# Mutations in an antibody Fv against a cold shock domain-containing protein

The target was a bacterial cold shock domain-containing protein: MAEGTIKRLTDKGFGFIDTGRGEDMFFHMSNIEGARFEDLREGQRVSFEAGEGPKGPRAENVRPL

The starting Fv, numbered sequentially along each chain: VH: QVQLVQSGAEVKKPGSSVKVSCKASGDLRGIRTYSWVRQAPGQGLEWMGGILEEYGIPNYAPKFQDTVTITADKSTNTVYMEMRSLRSEDTAVYYCASTRLRTSLLGKLDPWGQGTLVTVSS VL: QSALTQPASVSGSPGQSITISCTGTSSFDITNKPVSWYQQHPGKAPKLMIFDDSKRPSGVSNRFSGSKSGNTASLTISGLQVEDEADYYCSSADDKTGIVVFGGGTKLTVL

Modelled complex:
Amino acid sequence: MAEGTIKRLTDKGFGFIDTGRGEDMFFHMSNIEGARFEDLREGQRVSFEAGEGPKGPRAENVRPL
Amino acid sequence: QVQLVQSGAEVKKPGSSVKVSCKASGDLRGIRTYSWVRQAPGQGLEWMGGILEEYGIPNYAPKFQDTVTITADKSTNTVYMEMRSLRSEDTAVYYCASTRLRTSLLGKLDPWGQGTLVTVSS
Amino acid sequence: QSALTQPASVSGSPGQSITISCTGTSSFDITNKPVSWYQQHPGKAPKLMIFDDSKRPSGVSNRFSGSKSGNTASLTISGLQVEDEADYYCSSADDKTGIVVFGGGTKLTVL
């Protein structure tokens, strides 16, 4: 489990988490737990798991803290 | 490096549809969007829309929302743009272009495909 | 009307510096949005020259520089060369809506 801060949210159901480590971590609304995408805010702290997709890593099990 | 190769030129009649393909190859790691941009003869660049390829989420400029459908086939790394109800003013070169999403920004387009000329005439 | 305003043409002599402006409009303010610049030679696809206001992709000459002040972005080409003669487009995007816009383009003539 990792933590980060939501850096960017789009109106298309995806965003990015600032992990403090290199490249920001992409997430899709389908990987959010315990909240709805529209309830998240830029600057919101979250926990997540680094997962793997066909094209490389993305965040899974994204939860507001 | 990513390369984008588009389907060949098309000649269409008004009222018909066209479907242009854009095949991606090379180092396709990362989350990517693919945009479609057209350029009528002697005119500037016009963004039509794009797609978040892995998730199949399209996004359209308002002008094109009712006539354009953008889709992706992940198994072949190919993105499609279909335009319906063609008019002569839709004669243009249609480009695809890619963006690897990081923190940014659907407007950073690199690389571009070679372009596909679509001619609409009666 | 383009969402971003560029001059229709600019010209310069070999060795000089020129600047192409790109100003947001009432329909699209660029003050807090990233700007990219594209070069297009006749018959060719556009080529990315500048992104995020001032960053150069690998392989782009440092003669090309970008900046932004308020609602106006600028592309500066120093040491102008004949091969710089091309059309130049600015572009920006709204991260919330995902909408991408282009300026109307500027024809650079090298005399």
């Amino acid at each position: 489990m990792a933590e980060g801060t939501i850096k960017r949210l789009t109106d298309k159901g995806f965003g990015f988490i600032d992990t403090g480590r290199g490249e920001d971590m992409f997430f899709h609304m389908s990987n959010i737990e315990g909240a709805r995408f529209e309830d998240l805010r830029e600057g919101q702290r979250v926990s997540f798991e680094a997962g793997e997709g066909p094209k490389g890593p993305r965040a899974e099990n994204v939860r507001p803290l | 490096q990513v390369q984008l190769v588009q389907s060949g030129a098309e000649v269409k009649k008004p009222g018909s549809s066209v479907k242009v393909s854009c095949k991606a190859s090379g180092d396709l790691r990362g989350i990517r969007t693919y945009s479609w941009v057209r350029q009528a003869p002697g005119q500037g660049l016009e963004w039509m829309g794009g797609i978040l390829e892995e998730y199949g989420i399209p996004n359209y400029a308002p002008k094109f929302q009712d006539t354009v459908t953008i889709t992706a086939d992940k198994s072949t790394n190919t993105v499609y743009m279909e335009m319906r109800s063609l008019r002569s003013e839709d004669t243009a070169v249609y480009y695809c272009a890619s963006t690897r999403l990081r923190t940014s920004l659907l407007g950073k387009l690199d690389p571009w495909g070679q372009g596909t000329l679509v001619t609409v005439s009666s | 009307q383009s969402a971003l305003t560029q001059p229709a043409s600019v010209s310069g002599s070999p060795g000089q510096s020129i600047t192409i402006s790109c100003t947001g409009t009432s329909s699209f303010d660029i003050t807090n949005k990233p700007v990219s610049w594209y070069q297009q030679h006749p018959g060719k696809a556009p080529k990315l020259m500048i992104f995020d206001d001032s960053k150069r992709p690998s392989g782009v000459s440092n003669r090309f520089s970008g900046s932004k002040s308020g609602n106006t972005a600028s592309l500066t080409i120093s040491g102008l060369q004949v091969e710089d003669e091309a059309d130049y487009y600015c572009s920006s995007a709204d991260d919330k809506t995902g909408i991408v816009v282009f300026g109307g383009g500027t024809k650079l003539t090298v005399l």

Every structure and binding outcome described here was predicted by computation, not measured.

## Step 1: heavy R29Y + light D95L

Heavy R29Y + light D95L was predicted to stabilize the complex. In CDR-H1, the arginine had only grazed target K55, whereas the tyrosine lay against target G56 and P57, a surface suited to a flat ring. In CDR-L3, leucine gave up the aspartate's salt bridge to target R8 but still packed against that residue. Light K96 gained contact with target D11, and heavy R100 lost its salt bridge to target E23. Added packing apparently outweighed the lost charge pairs, and both mutations were carried forward.

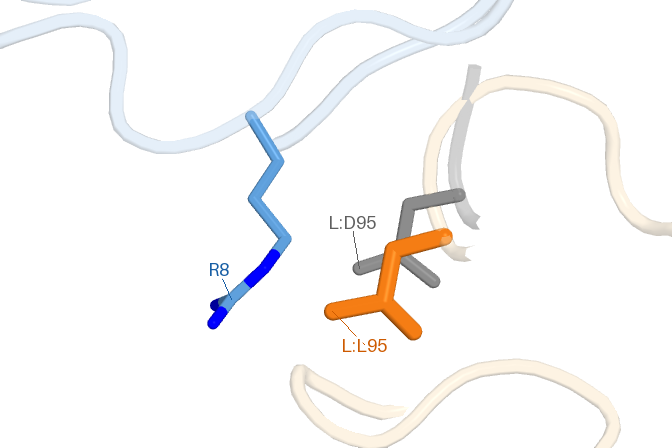
Light D95L beside target R8, with the old side chain in gray, the new one in orange and the target in blue. In every panel, a dashed line is a polar contact in that particular model; some don't hold up in repeat predictions, and the text doesn't count them.

## Step 2: heavy Y29V + heavy Y55L

Heavy Y29V + Y55L ranked far worse than the best design so far, and no reliable binding geometry emerged. Heavy Y29 had covered target G56 and P57, while Y55 in CDR-H2 had rested on target F26 and H28 and hydrogen-bonded to target R58. The smaller aliphatic replacements offered neither a ring nor a hydroxyl, which may explain the loss.

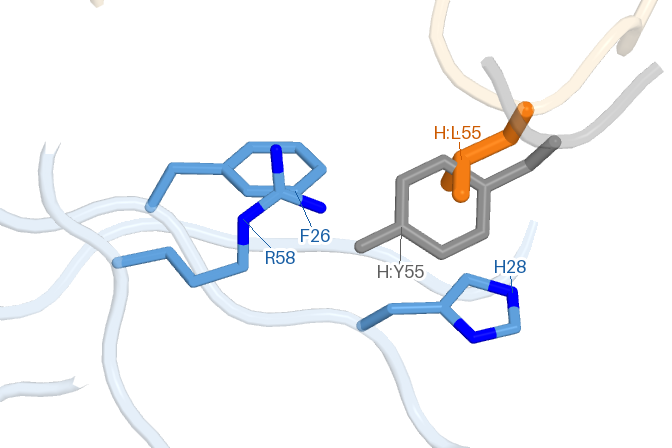
Heavy Y55L with target F26, H28 and R58.

## Step 3: heavy G30Q + heavy Y55T

The calculation strongly disfavored heavy G30Q + Y55T and could not place the Fv with confidence. G30 in CDR-H1 had formed a main-chain hydrogen bond with target K55, which glutamine could in principle retain. Threonine was probably too short to reach the tyrosine's partners, target F26, H28 and R58, although this pair did not separate the two effects.

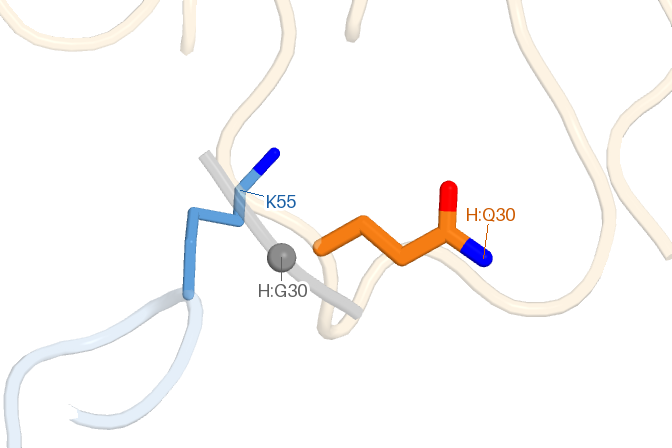
Heavy G30Q near target K55, superimposed on the earlier design's pose.

## Step 4: heavy I31N + heavy Y55T

Heavy I31N + Y55T was predicted to destabilize the complex severely, leaving its arrangement uncertain. I31 in CDR-H1 and Y55 in CDR-H2 had both touched target F26. Small polar side chains were presumably poor partners for that phenyl ring.

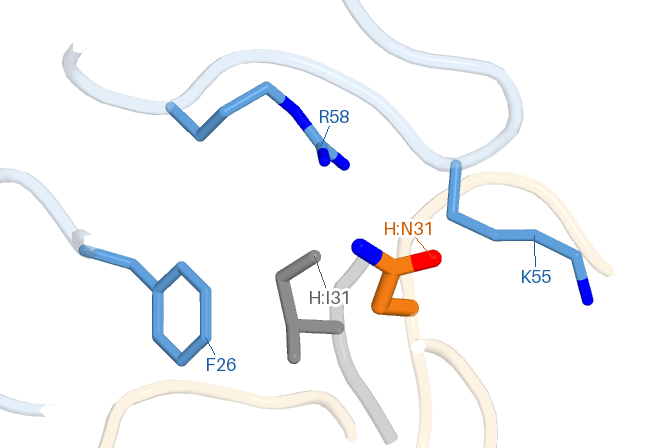
Heavy I31N overlaid on the earlier design's pose, with target F26, K55 and R58.

## Step 5: heavy G30P + heavy R102Y

With heavy G30P + R102Y, the modelled interface deteriorated sharply and no dependable pose remained. Proline restricts the backbone and lacks an amide hydrogen, so it may have disrupted the glycine's bond to target K55. In CDR-H3, tyrosine removed the positive charge that had paired with target E23. Either change could have been responsible.

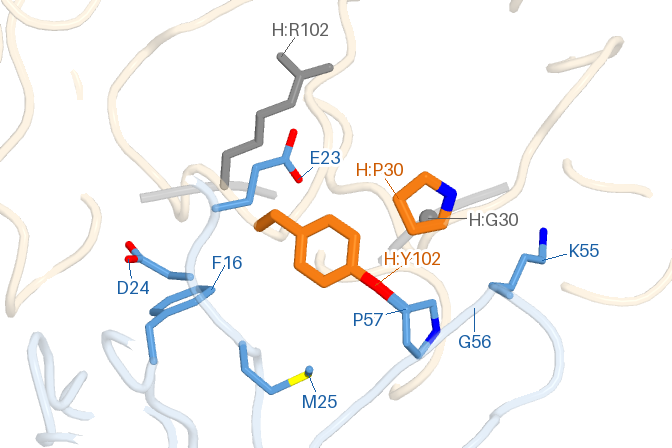
Heavy R102Y and G30P with target F16, E23, D24, M25, K55, G56 and P57.

## Step 6: heavy Y55K + heavy L101Y

Heavy Y55K + L101Y ranked far worse, without a trustworthy model of the complex. Lysine put a positive charge where the tyrosine had bonded to target R58, inviting repulsion. L101 in CDR-H3 had sat against target F14 and F16, where a tyrosine might have been too bulky.

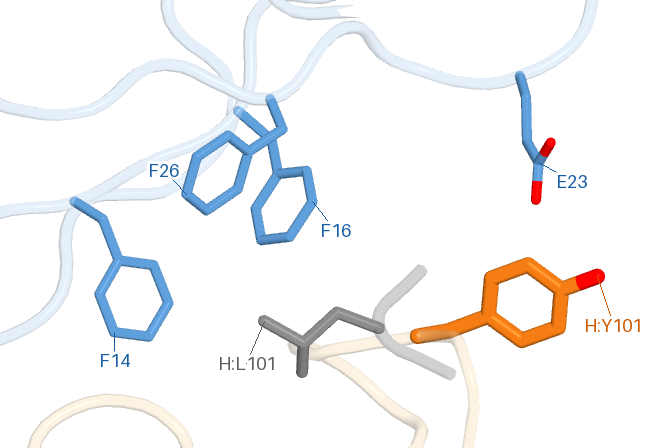
Heavy L101Y placed on the earlier design's pose, with target F14, F16, E23 and F26.

## Step 7: heavy Y29D + heavy E54K

Heavy Y29D + E54K was heavily disfavored, and its binding mode was unresolved. E54 in CDR-H2 had lain against target K55 and formed a salt bridge with target R58, so reversing its charge probably set it against both. Aspartate also removed the ring covering target G56 and P57. The step 1 design remained the best so far.

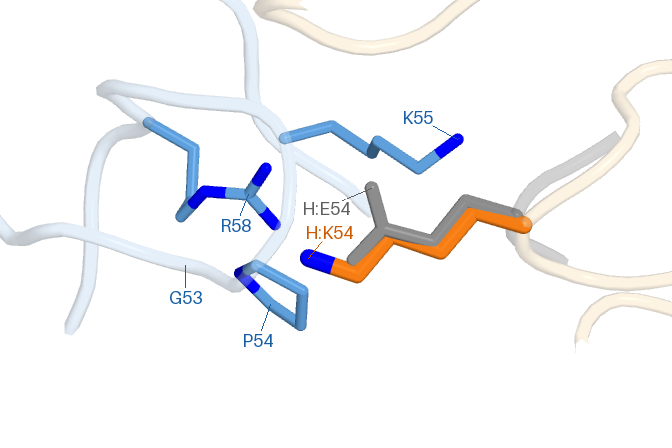
Heavy E54K overlaid on the earlier design's pose, with target G53, P54, K55 and R58.

## Step 8: heavy T103A + light G98V

The modelled interface improved with heavy T103A + light G98V. In CDR-H3, threonine had hydrogen-bonded to target D24, whereas the smaller alanine nestled against target K7 and F16. In CDR-L3, valine reached target T10, where glycine had made no lasting contact. Heavy R100 regained its salt bridge to target E23, while heavy I57 lost contact with target K12. Closer nonpolar fit at either site could explain the gain, and both mutations were kept.

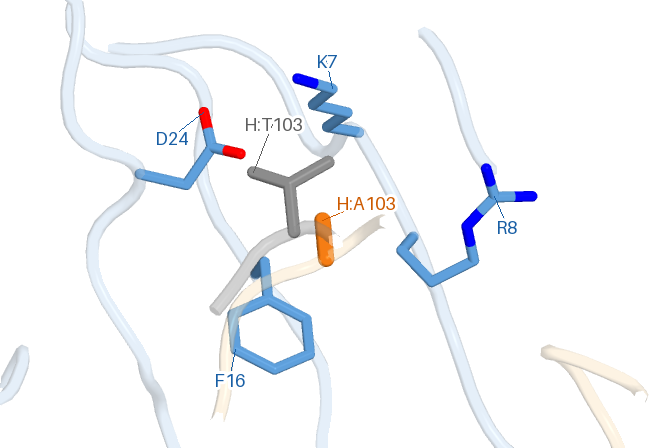
Heavy T103A among target K7, R8, F16 and D24.

## Step 9: heavy L28E + heavy E54A

Heavy L28E + E54A ranked worse than the step 8 design. Position 28 in CDR-H1 only brushed target K55 with either side chain. Alanine at heavy 54 lost the salt bridge to target R58 and made no steady contact in return, which was the likelier cause.

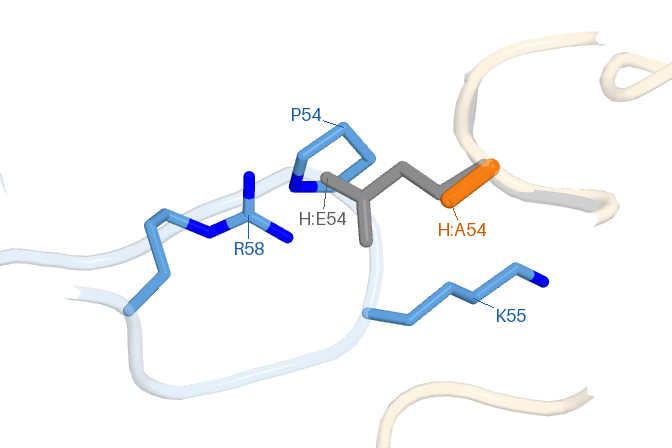
Heavy E54A with target P54, K55 and R58.

## Step 10: heavy G30Q + heavy N59Q

Heavy G30Q + N59Q left the ranking essentially unchanged and was not adopted. Heavy Q30 preserved the main-chain bond to target K55. In CDR-H2, Q59 still touched target K12 but lost the asparagine's hydrogen bond. Heavy Y29 gained contacts with target E52 and K55, and heavy I31 a backbone bond to target K55, perhaps in compensation. The tolerance of G30Q here suggested that Y55T had been the main liability in step 3.

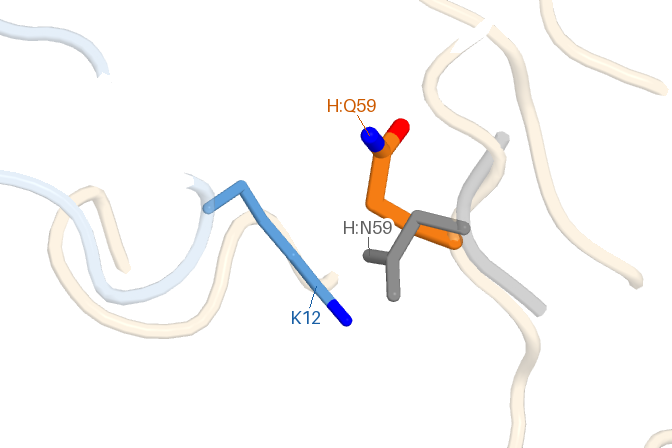
Heavy N59Q beside target K12.

## Step 11: heavy P58V + heavy L101S

Heavy P58V + L101S was predicted to destabilize the complex. The leucine had contacted target F14, F16 and F26, whereas serine scarcely reached F16. In CDR-H2, valine added only a glancing contact with target K12. Uncovering the aromatic patch probably cost more than was recovered through new packing by heavy I57 and A103.

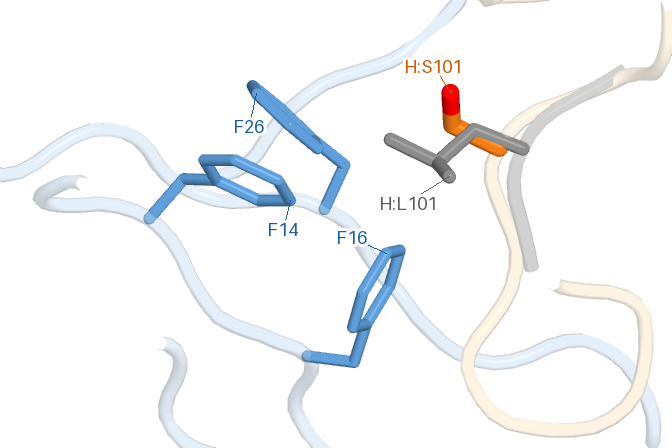
Heavy L101S with target F14, F16 and F26.

## Step 12: heavy G56D + light L95W

The calculation favored heavy G56D + light L95W. The leucine had packed only against target R8, while tryptophan spanned target R8 and F16, as suits a broad ring that can pair with both cations and aromatics. Heavy 56, in CDR-H2, made no persistent contact before or after, so tryptophan was the more plausible contributor, though it was not tested alone.

Elsewhere, heavy Y29 and I57 gained packing against target K55 and K12, respectively, and heavy R102 gained a salt bridge to target D24. Heavy R100 parted from target E23, and heavy L101 from target F26. Both mutations entered the best design so far.

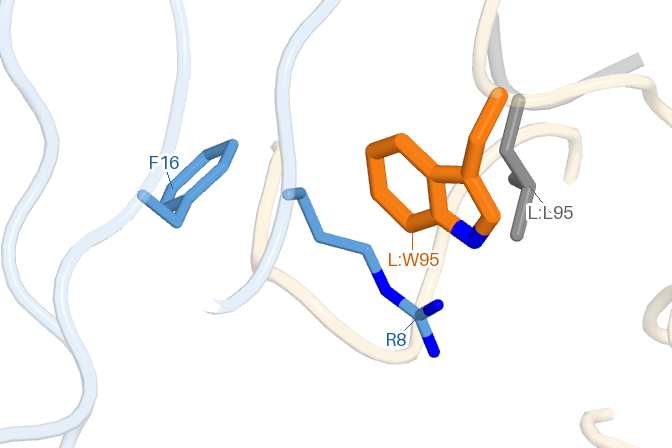
Light L95W with target R8 and F16.

## Step 13: heavy P58T + heavy L106I

Heavy P58T + L106I ranked about level with the best design so far and was not retained. Heavy 58 remained at the margin of target K12, and position 106 in CDR-H3 engaged the target with neither side chain, consistent with a neutral result.

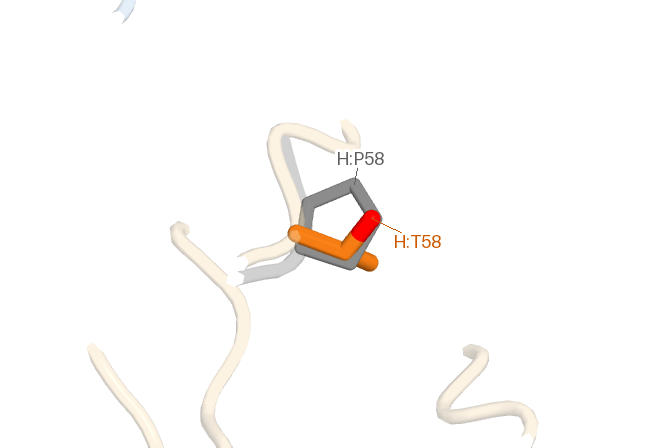
Heavy P58T, with no target residue near enough to be drawn.

## Step 14: light K96Y + light V98Y

The modelled interface deteriorated with light K96Y + V98Y, both in CDR-L3. Light Y96 kept the backbone bond to target D11 and lay against target T10 and D11, but could not replace the lysine's salt bridge to D11. Light Y98 contacted target F14 instead of T10. Heavy I31 and L101 gained packing, but heavy R102 lost its salt bridge to target D24, and heavy A103 its backbone bond to target R8. The added bulk apparently did not repay these polar losses.

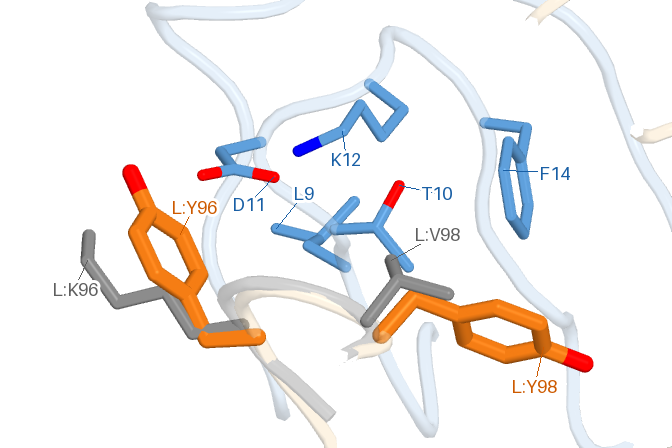
Light K96Y and V98Y with target L9, T10, D11, K12 and F14.

## Step 15: heavy Y29H + heavy Y55N

Heavy Y29H + Y55N ranked far worse. Histidine merely skimmed target K55, where tyrosine had covered target K55, G56 and P57. Asparagine still touched target H28 but lost target F26 and the hydrogen bond to target R58. Heavy E54 also lost its packing against target K55, and heavy R102 its salt bridge to target D24, while light V98 gained contact with target K12. The smaller polar residues seemed unable to match the tyrosines' reach.

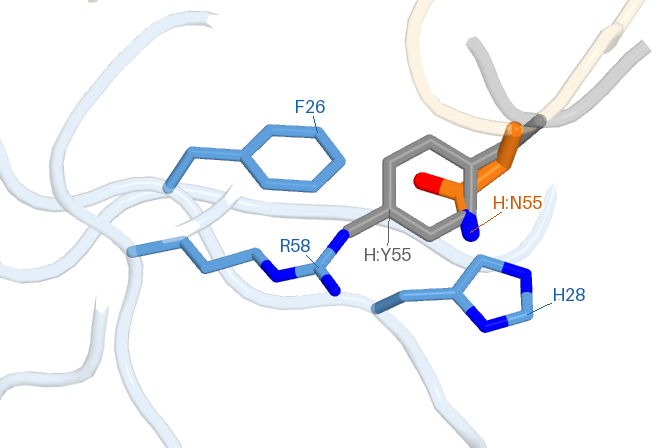
Heavy Y55N with target F26, H28 and R58.

## The resulting design

The best design overall came from step 12: VH: QVQLVQSGAEVKKPGSSVKVSCKASGDLYGIRTYSWVRQAPGQGLEWMGGILEEYDIPNYAPKFQDTVTITADKSTNTVYMEMRSLRSEDTAVYYCASTRLRASLLGKLDPWGQGTLVTVSS VL: QSALTQPASVSGSPGQSITISCTGTSSFDITNKPVSWYQQHPGKAPKLMIFDDSKRPSGVSNRFSGSKSGNTASLTISGLQVEDEADYYCSSADWKTVIVVFGGGTKLTVL

It carried heavy R29Y + G56D + T103A and light D95W + G98V. It ranked far better than the start, and its interface was predicted with moderate confidence.

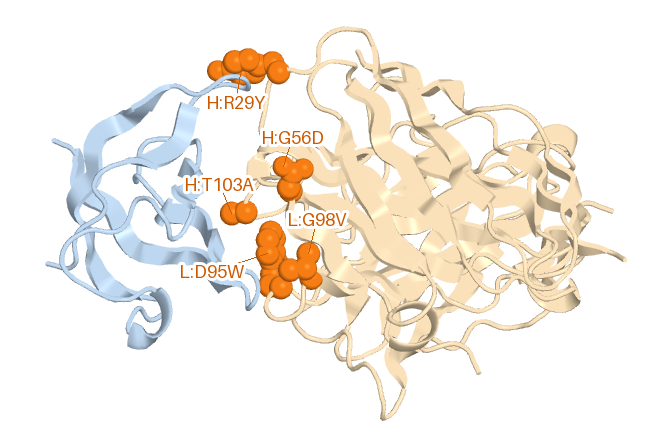
The whole final complex, with the target in pale blue, the binder in pale orange and side chains that differ from the start as orange spheres.

## What this target wants from a binder

The predictions favored nonpolar cover for target F14, F16 and F26, supplied by heavy I31, L52, Y55 and L101, a small alanine at heavy 103, and a tryptophan at light 95 that also met target R8. They favored tyrosine at heavy 29, over the target's K55 to P57 segment, and a compact valine at light 98, beside target T10.

Around this core, the preferred design matched charges: acidic heavy E54 with target R58, basic heavy R102 with target E23 and D24, and basic light K96 with target D11. Hydrogen bonds joined the backbone of heavy 30 to target K55, and heavy N59 to target K12.

Because mutations came in pairs, single-position lessons remain inferences. The most consistent was to keep heavy Y55, whose ring and hydroxyl served different partners, since every variant lacking it ranked far worse. The predictions also disfavored pairs that replaced heavy Y29, removed or reversed the charge of heavy E54, put serine or tyrosine at heavy 101, combined heavy G30P with R102Y, or placed tyrosines at both light 96 and 98.